Reading a minibinder's interface with a papaya DUF724 protein

The binder covers a surface of strands and loops on DUF724 domain-containing protein 6-like from Carica papaya, a surface that mixes acidic, aromatic and aliphatic side chains.

Target sequence: MKFKIGDEIEVSSREEGYLGSYYEGTVAMKISKTTCLVEYKNLIEDDGSGPLTEITAINEIRPKPPVIPFPTEDLSPGDKVDAFDNDGWWIGTICEKKGLGYVVHFHTTGETVTVPDTEKLRMHLDWIDEKWVSPKFGVRGWTN

Starting binder, 67 residues: SRRRRRRSREALERFAAYIEEALEEYADELTPEDIESIRRELAEAVARGDFERRVPIAEKLLRLARR

This is the structural model for those sequences.
């Protein structure tokens, strides 16, 4: 699948400090076969002038995943989720239920954070061979 | 520790590397003068830390390569 200007995407950078994250954005410009300009949804330029833009390798982006409802009451210790923190989605593991949310462990950073609101959680999906795959629910291959 | 994505000298240098890759990709569509012009603007932007030049430089490269 080739990305087009205006497409909603997520950047999953392999850069140190960002491993295990997905940062929402849109394709602002196609530059080469391997690179595009991304405008981030939630990140701001250092001078406050507007949304952060960044030239990004196409192999580090994926489409915006589908929103799949899942009952947060069914989350158990060890369940893999994406938790929204620091303006991006971070792959984490459920530790325990706490109030209206959950305690989540982020393997790539070693941090443990209380996520107070289940709106800050989503089903973890992998983008593999142009299909969305859920390791937890055994669902195979949502296509675009 | 996790950090927000932001402008940095590293980001501008990465941009420069991506523009060099694009120059190689479009080498057959660009004159030596075109390439030198893009490289000069790129070097000036990196030297000044001028992030405002990223999009104009990429747009100029694409315009020249696709004329």
């Amino acid at each position: 699948m080739k990305f087009k200007i205006g497409d909603e995407i997520e950047v999953s950078s392999r850069e140190e400090g960002y491993l295990g994250s997905y940062y929402e954005g849109t394709v602002a410009m196609k530059i080469s076969k391997t690179t595009c300009l991304v405008e981030y949804k939630n990140l701001i330029e250092d001078d406050g002038s507007g949304p952060l833009t960044e030239i990004t390798a196409i192999n580090e982006i994926r489409p915006k995943p589908p929103v799949i409802p899942f009952p947060t009451e069914d989350l158990s210790p060890g369940d893999k989720v994406d938790a929204f923190d620091n303006d991006g989605w971070w792959i984490g593991t459920i530790c325990e239920k706490k109030g209206l949310g959950y305690v989540v462990h982020f393997h790539t950073t070693g941090e443990t954070v209380t996520v107070p609101d289940t709106e800050k959680l989503r089903m973890h999906l992998d983008w593999i061979d142009e299909k969305w795959v859920s390791p937890k629910f055994g669902v195979r291959g949502w296509t675009n | 520790s996790r950090r927000r994505r932001r402008r940095s000298r590293e980001a501008l240098e990465r941009f420069a590397a991506y523009i060099e890759e694009a120059l190689e990709e479009y080498a057959d569509e660009l004159t030596p003068e075109d390439i030198e012009s893009i490289r000069r603007e790129l070097a000036e932007a990196v030297a000044r830390g001028d992030f405002e030049r990223r999009v104009p430089i990429a747009e100029k490269l694409l315009r020249l390569a696709r004329r």

The binder begins with an arginine-rich loop, and its first and third helices also meet the target. Structures and outcomes alike are computed, so every verdict comes from a prediction and none from an experiment. Each round makes several swaps in the best design so far and is compared with it.

Problem 1. What happens when the binder takes R3E in its opening loop and L62E in its third helix?

Solution. The variant is predicted to bind far more weakly and is dropped. Arg3 has a salt bridge to target Glu15, and Leu62 rests on target Met29 and Ile31, but the variant has no reliable pose. One glutamate probably meets repulsion while the other puts charge on a nonpolar patch.

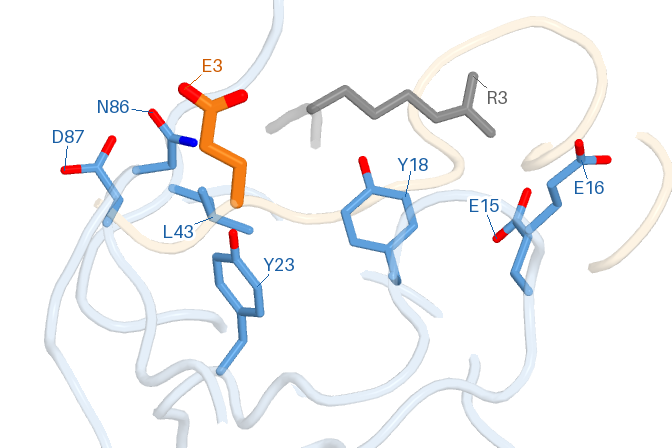
R3E near target Glu15, Glu16 and Tyr18, with the old side chain gray, the new one orange and target residues blue. Dashes in these pictures mark polar contacts in a single prediction; the text goes by what most predictions agree on, which may be fewer bonds.

Problem 2. How do E52G, V55R and A58L, all in the third helix, fare?

Solution. They are predicted to strengthen binding greatly and are carried forward. Gly52 removes a negative charge near target Asp47. Arg55 hydrogen-bonds to target Thr53, where valine touched target Leu37, and Leu58 offers target Ile31 a larger nonpolar side chain. The binder also shifts, bringing its Arg14 to target Glu60 and its Tyr18 to target Ala57. No single swap can be credited.

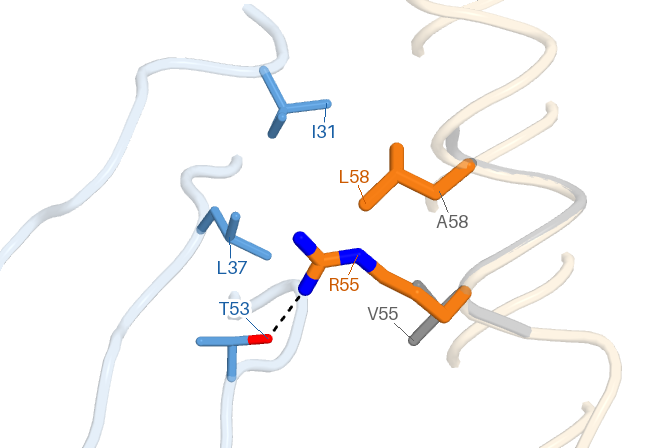
V55R and A58L beside target Ile31, Leu37 and Thr53.

Problem 3. What follows from Y26L in the first helix, together with R55I?

Solution. This pair scores far below the best design so far and is discarded. No dependable pose emerges. Neither aliphatic replacement can make the original side-chain hydrogen bonds, from Tyr26 to the backbone of target Ile31 and from Arg55 to target Thr53, which may explain the result.

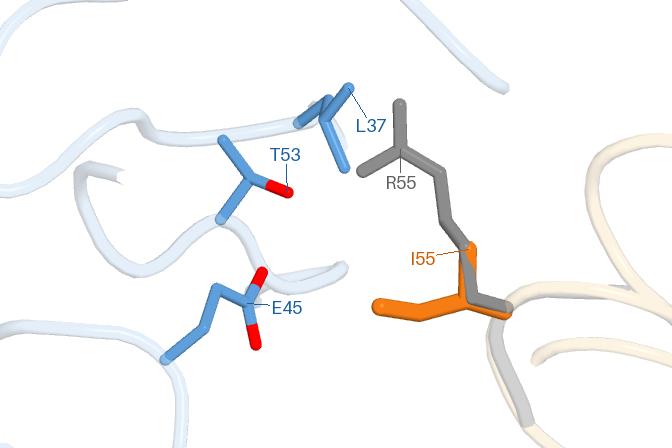
R55I near target Leu37, Glu45 and Thr53.

Problem 4. What do S1N at the binder's tip, Y18D in its first helix and R55V do?

Solution. Predicted binding is much weaker, and the swaps are set aside. Ser1 only grazes the target, but binder Tyr18 lies across target Thr35, Ile55 and Ala57, a surface poorly suited to a short, charged aspartate. Valine also lacks Arg55's bonding group. The variant's placement is too uncertain to show new contacts.

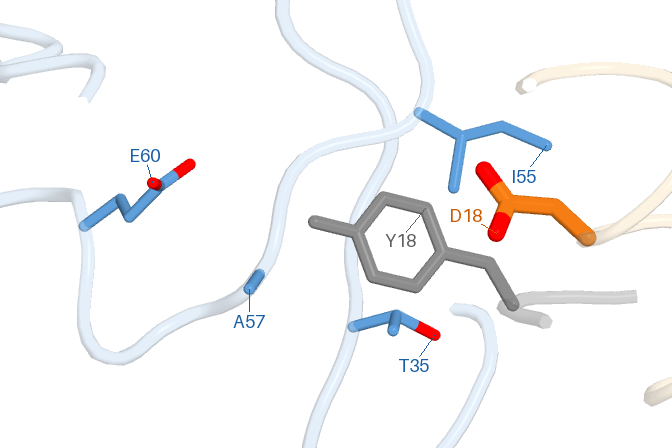
Y18D beside target Thr35, Ile55 and Ala57.

Problem 5. How does a binder with R7A, Y18K and E25Q compare?

Solution. It is inferior by the score and is not kept. Lys18 retains target Ile55 but loses the ring's contacts with Thr35 and Ala57. Gln25 merely brushes target Ser32, where glutamate packed and also bonded to the backbone of target Lys33. Ala7 gains target Asp46 as the pose moves, but the first helix's loosened contacts probably matter more.

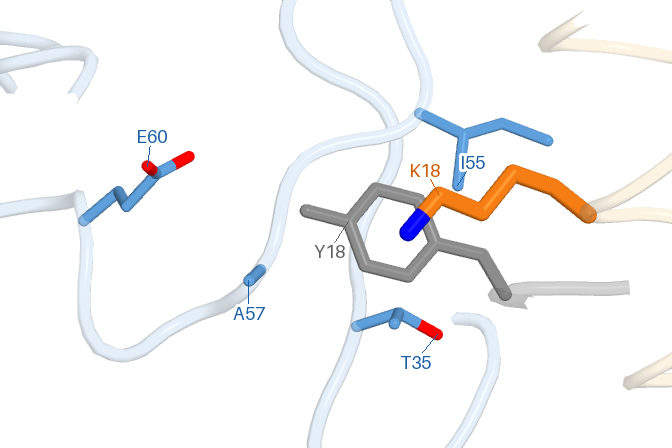
Y18K beside target Thr35, Ile55 and Ala57.

Problem 6. What is the effect of R3D and R7A in the opening loop?

Solution. They are predicted to weaken binding and are left behind. Both arginines touch the target only lightly here, and their replacements add nothing firm. Local contacts explain little, although a less positive loop may suit this acidic surface less well. Elsewhere, the binder's bonds to target Glu60 and Thr53 disappear.

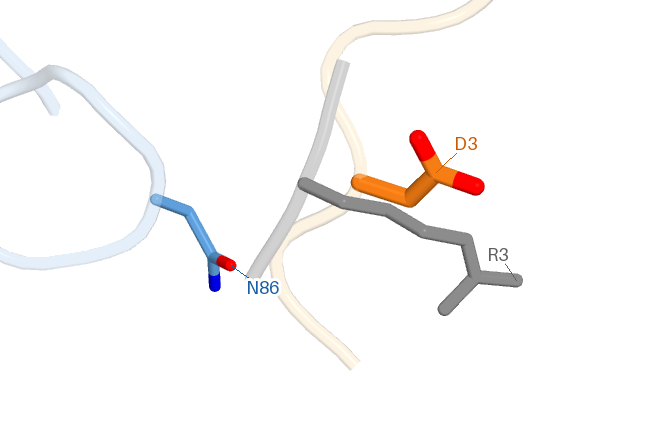
R3D near target Asn86.

Problem 7. Where do R4S, E25I and R55Q leave the design?

Solution. The variant is far inferior by the score, so nothing changes hands. Arg4 lies against target Tyr18 and Leu43, Glu25 bonds to the backbone of target Lys33, and Arg55 reaches target Thr53. The replacements yield no trustworthy pose, perhaps because all the contacting segments are disturbed at once.

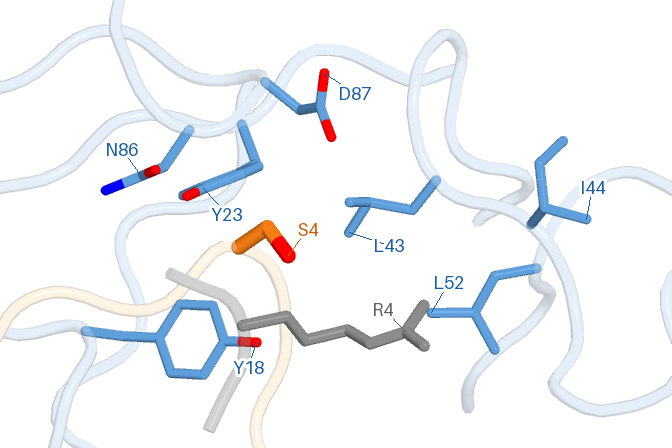
R4S near target Tyr18 and Leu43.

Problem 8. What comes of S1N with A11G in the first helix?

Solution. This design is predicted to bind more tightly and becomes the best so far. Asn1 grazes target Asn86, where serine grazed target Thr109 and Glu111. Position 11 barely reaches target Glu15 either way. These faint contacts do not explain the gain.

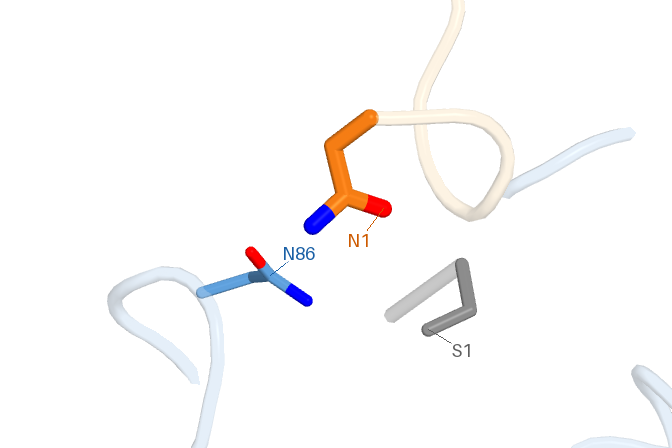
S1N near target Asn86.

Problem 9. How do S8T in the loop and R54K in the third helix perform?

Solution. The pair scores above the best design so far and is adopted. Thr8 keeps serine's hydrogen bond to target Glu15 and adds packing on target Glu16, plausibly through its extra methyl group. Binder Lys54 preserves the salt bridge to target Glu54.

The loop gains other contacts, with Arg3 reaching target Val113 and Arg5 bonding to target Tyr18 and Tyr23. Arg3 now lies against target Trp90 and Phe106 and pairs with Asp85 and Glu111, a site held by Arg2 in the starting design.

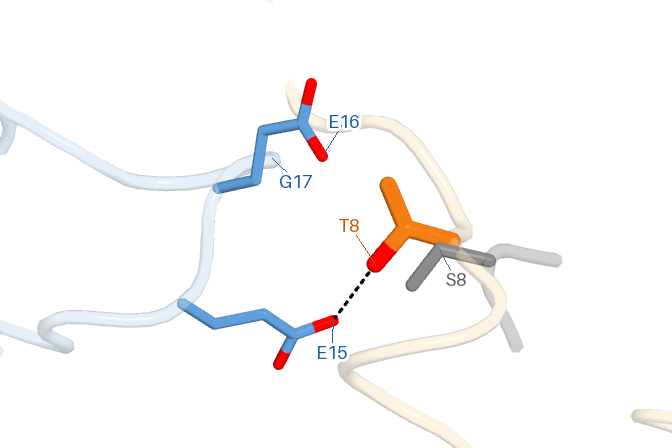
S8T beside target Glu15, Glu16 and Gly17.

Problem 10. What happens with Y26F and L58V?

Solution. The variant is predicted to bind much more weakly and is dropped. Phe26 lacks the hydroxyl that bonds to the backbone of target Ile31 and hardly touches that residue. The shorter Val58 keeps target Ile31 but exchanges Ile55 for Met29. The pose shifts and the distant loop loses contacts, suggesting that the helices help position it.

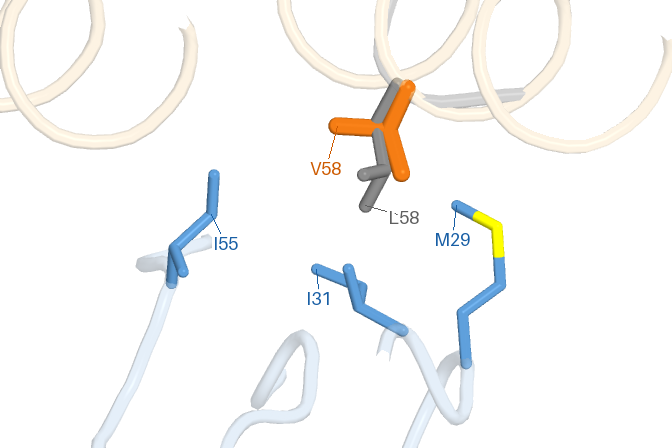
L58V beside target Met29, Ile31 and Ile55.

Problem 11. What do R2Q in the loop and E10D in the first helix bring?

Solution. They are predicted to weaken binding sharply and are not retained. Arg2 packs against and bonds to target Thr109 and Glu111, whereas Gln2 only skims Glu111. Asp10 loses glutamate's hydrogen bond to the backbone of target Glu16. Both replacements are shorter, so lost reach is a plausible cause as the binder moves.

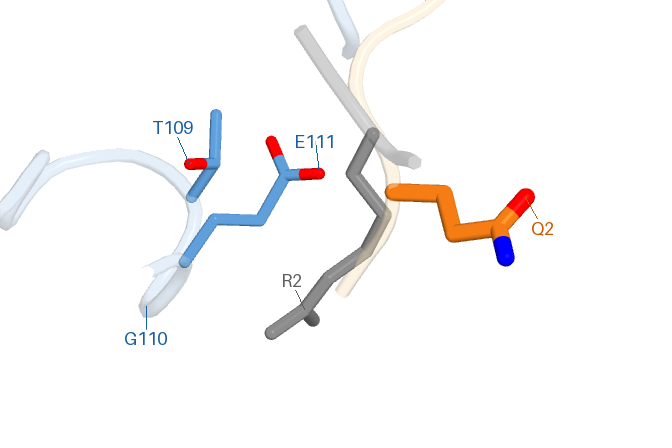
R2Q near target Thr109 and Glu111.

Problem 12. How does the design respond to R3K and Y18W?

Solution. It scores below the best design so far, which stays in place. Lys3 still touches target Trp90 but loses the salt bridges to Asp85 and Glu111 and the packing on Phe106. Trp18 keeps tyrosine's partners and adds target Thr56. This suggests that arginine's flat, multiply bonding guanidinium offers more than charge, though the tryptophan could share the blame.

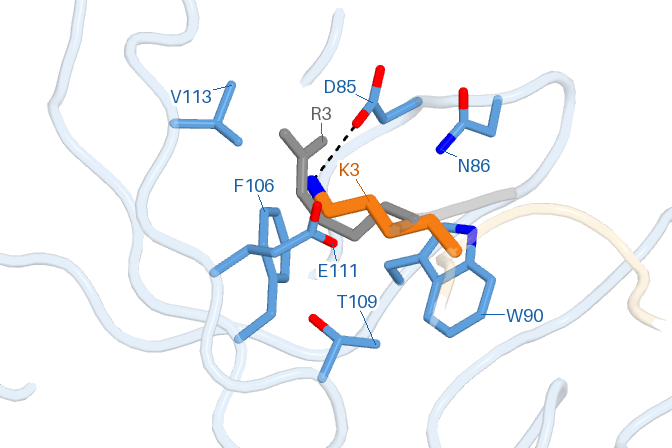
R3K among target Asp85, Trp90, Phe106 and Glu111.

Problem 13. What is the result of R3S with L58M?

Solution. Predicted binding weakens greatly, and both swaps are discarded. Ser3 hydrogen-bonds to target Glu111 but gives up arginine's salt bridges and aromatic packing. Met58 touches target Leu37 instead of Ile31 and Ile55. A small polar residue and a flexible nonpolar one apparently make poor substitutes at these sites.

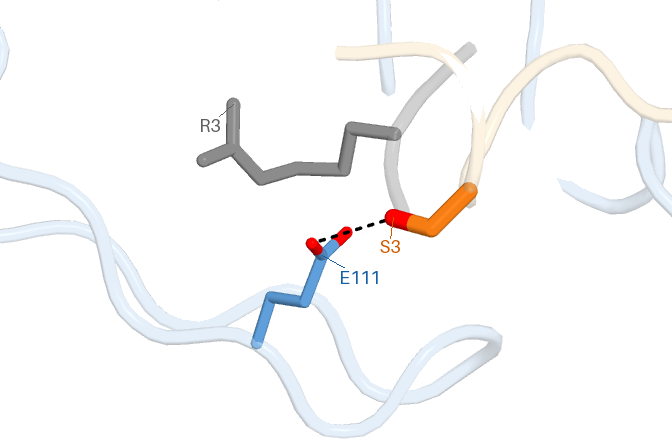
R3S near target Glu111.

Problem 14. How do the loop swaps R3Y, R6Y and T8R fare?

Solution. They score far below the best design so far and go no further. Tyr3 packs on target Trp90 and Thr109 but cannot form salt bridges. Tyr6 loses Arg6's backbone pairing with target Gly17. Arg8 leaves target Glu15 and Glu16 and bonds through its backbone to target Tyr18. The pose shifts, and aromatic packing seems insufficient to compensate.

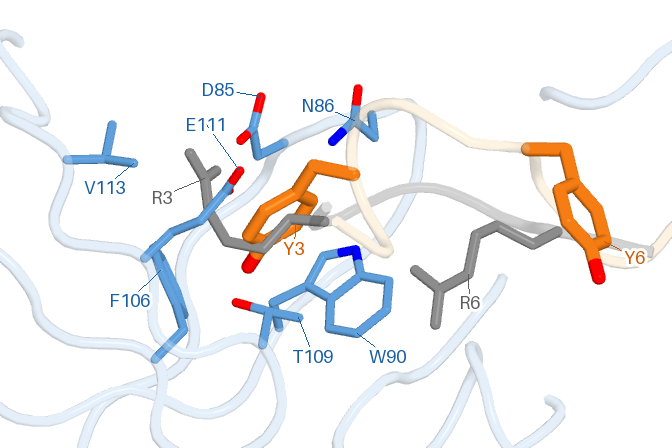
R3Y and R6Y with target Asp85, Trp90, Phe106 and Glu111.

Problem 15. What follows from R5E and R55V?

Solution. This variant is much inferior by the score and is set aside. Arg5 packs on target Tyr18 and Leu52 and pairs with target Glu54, while Glu5 only brushes that tyrosine. Val55 loses the salt bridge Arg55 now makes with target Glu45. Removing both attractions and adding a negative charge probably drives the shift in pose.

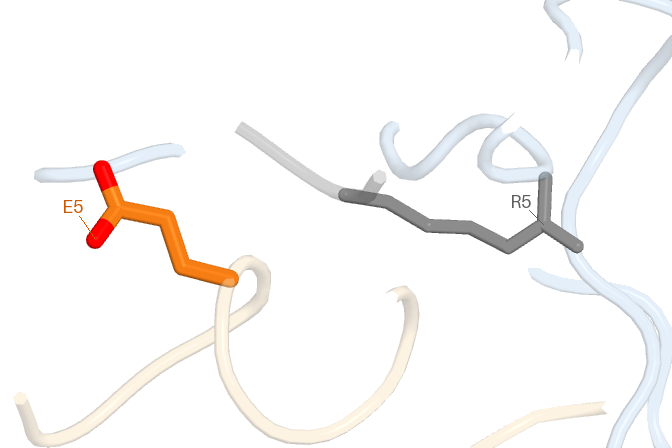
R5E, with no target residue close enough to be drawn.

Problem 16. What do N1F and E10D do together?

Solution. The binder is predicted to bind far more weakly, so neither is kept. Asn1 now hydrogen-bonds to target Asp85 and Asn86, which a phenyl ring cannot do, and Phe1 just grazes target Glu111. Asp10 moves from target Glu16 to Glu54 and Ile55. Arg2 and Arg3 also lose contacts, consistent with the loop's tip slipping.

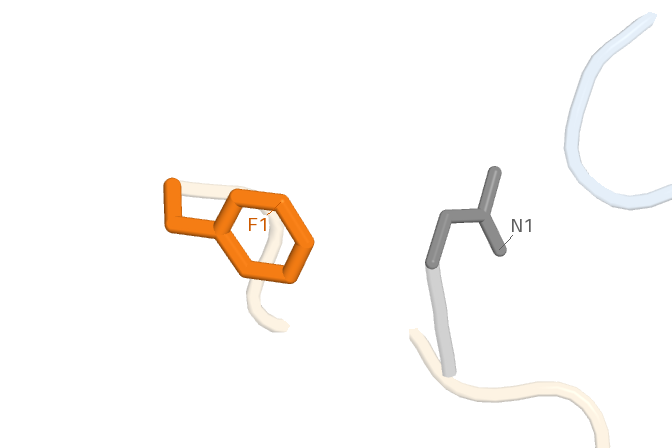
N1F, with no target residue near enough to appear.

Problem 17. How does a loop carrying R3D and T8E compare?

Solution. It scores far below the best design so far and is dropped. Asp3 leaves arginine's site and only skims target Gly17. Glu8 has no lasting contact, where threonine engaged target Glu15 and Glu16. Both swaps put negative charge at positions that face target acids, so repulsion is a likely reason for the altered pose.

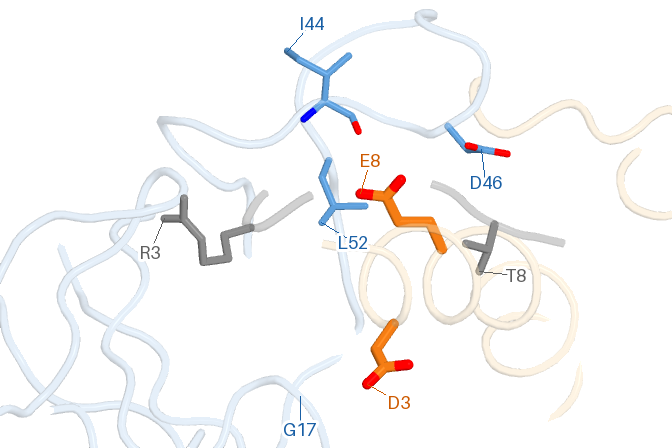
R3D and T8E with target Gly17, Ile44, Asp46 and Leu52.

Problem 18. What is the effect of R2Y, R3E and R6F?

Solution. They are predicted to weaken binding and are not adopted. The loop relocates: Tyr2 leaves target Thr109 and Glu111 for Leu43, and Glu3 barely reaches target Tyr18. Phe6 leaves target Gly17 to pack on Tyr40, Leu43, Leu52 and Glu54. This new packing may offset some of the loss, since the drop is smaller than in round 17.

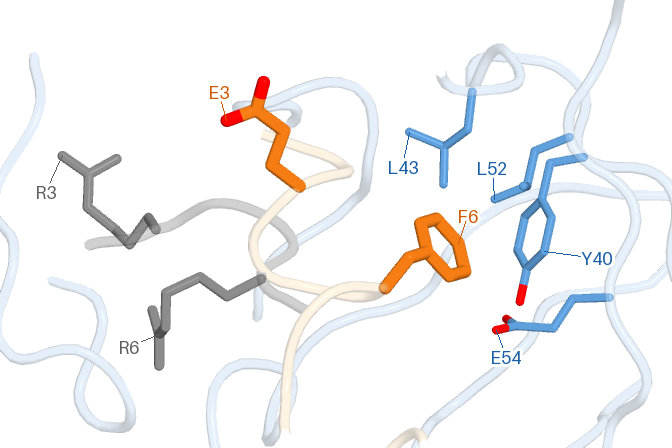
R3E and R6F with target Tyr40, Leu43, Leu52 and Glu54.

The best design overall comes from round 9 and carries S1N, S8T, A11G, E52G, R54K, V55R and A58L. It is predicted to bind far more tightly than the starting binder, with a confidently modelled interface.

Final binder: NRRRRRRTREGLERFAAYIEEALEEYADELTPEDIESIRRELAEAVARGDFGRKRPILEKLLRLARR

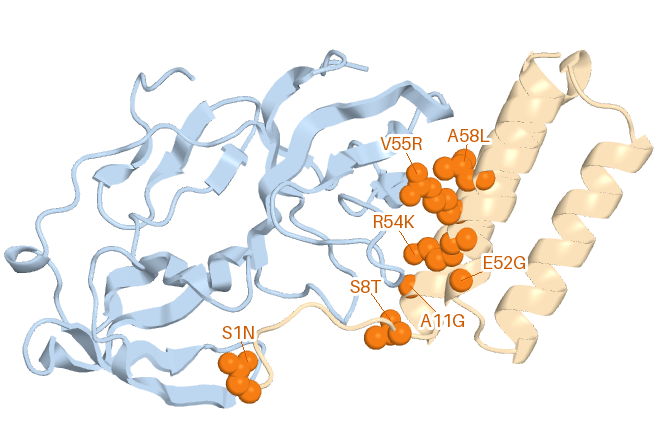
The final complex, with the target pale blue, the binder pale orange and side chains that differ from the start as orange spheres.

What does this target want? Because the swaps come in groups, lessons about single positions remain inferences. The predictions favor a positive opening loop, especially Arg3, whose guanidinium can pair with target Asp85 and Glu111 beside the rings of Trp90 and Phe106. Arg2 and Arg5 supply reach and hydrogen bonds, while the small polar Asn1 and Thr8 bond to neighboring target loops.

On the binder's helices, the predictions favor Tyr18 over target Ile55 and Ala57, and Leu58 and Leu62 against target Ile31. Glu10, Glu25 and Tyr26 provide hydrogen bonds to the target's backbone, and Arg14, Lys54 and Arg55 answer its acids. The predictions argue against adding acids to the loop, replacing Arg3 even with lysine, placing charge at binder positions 18 or 62, and removing the bonding groups of Tyr26 and Arg55.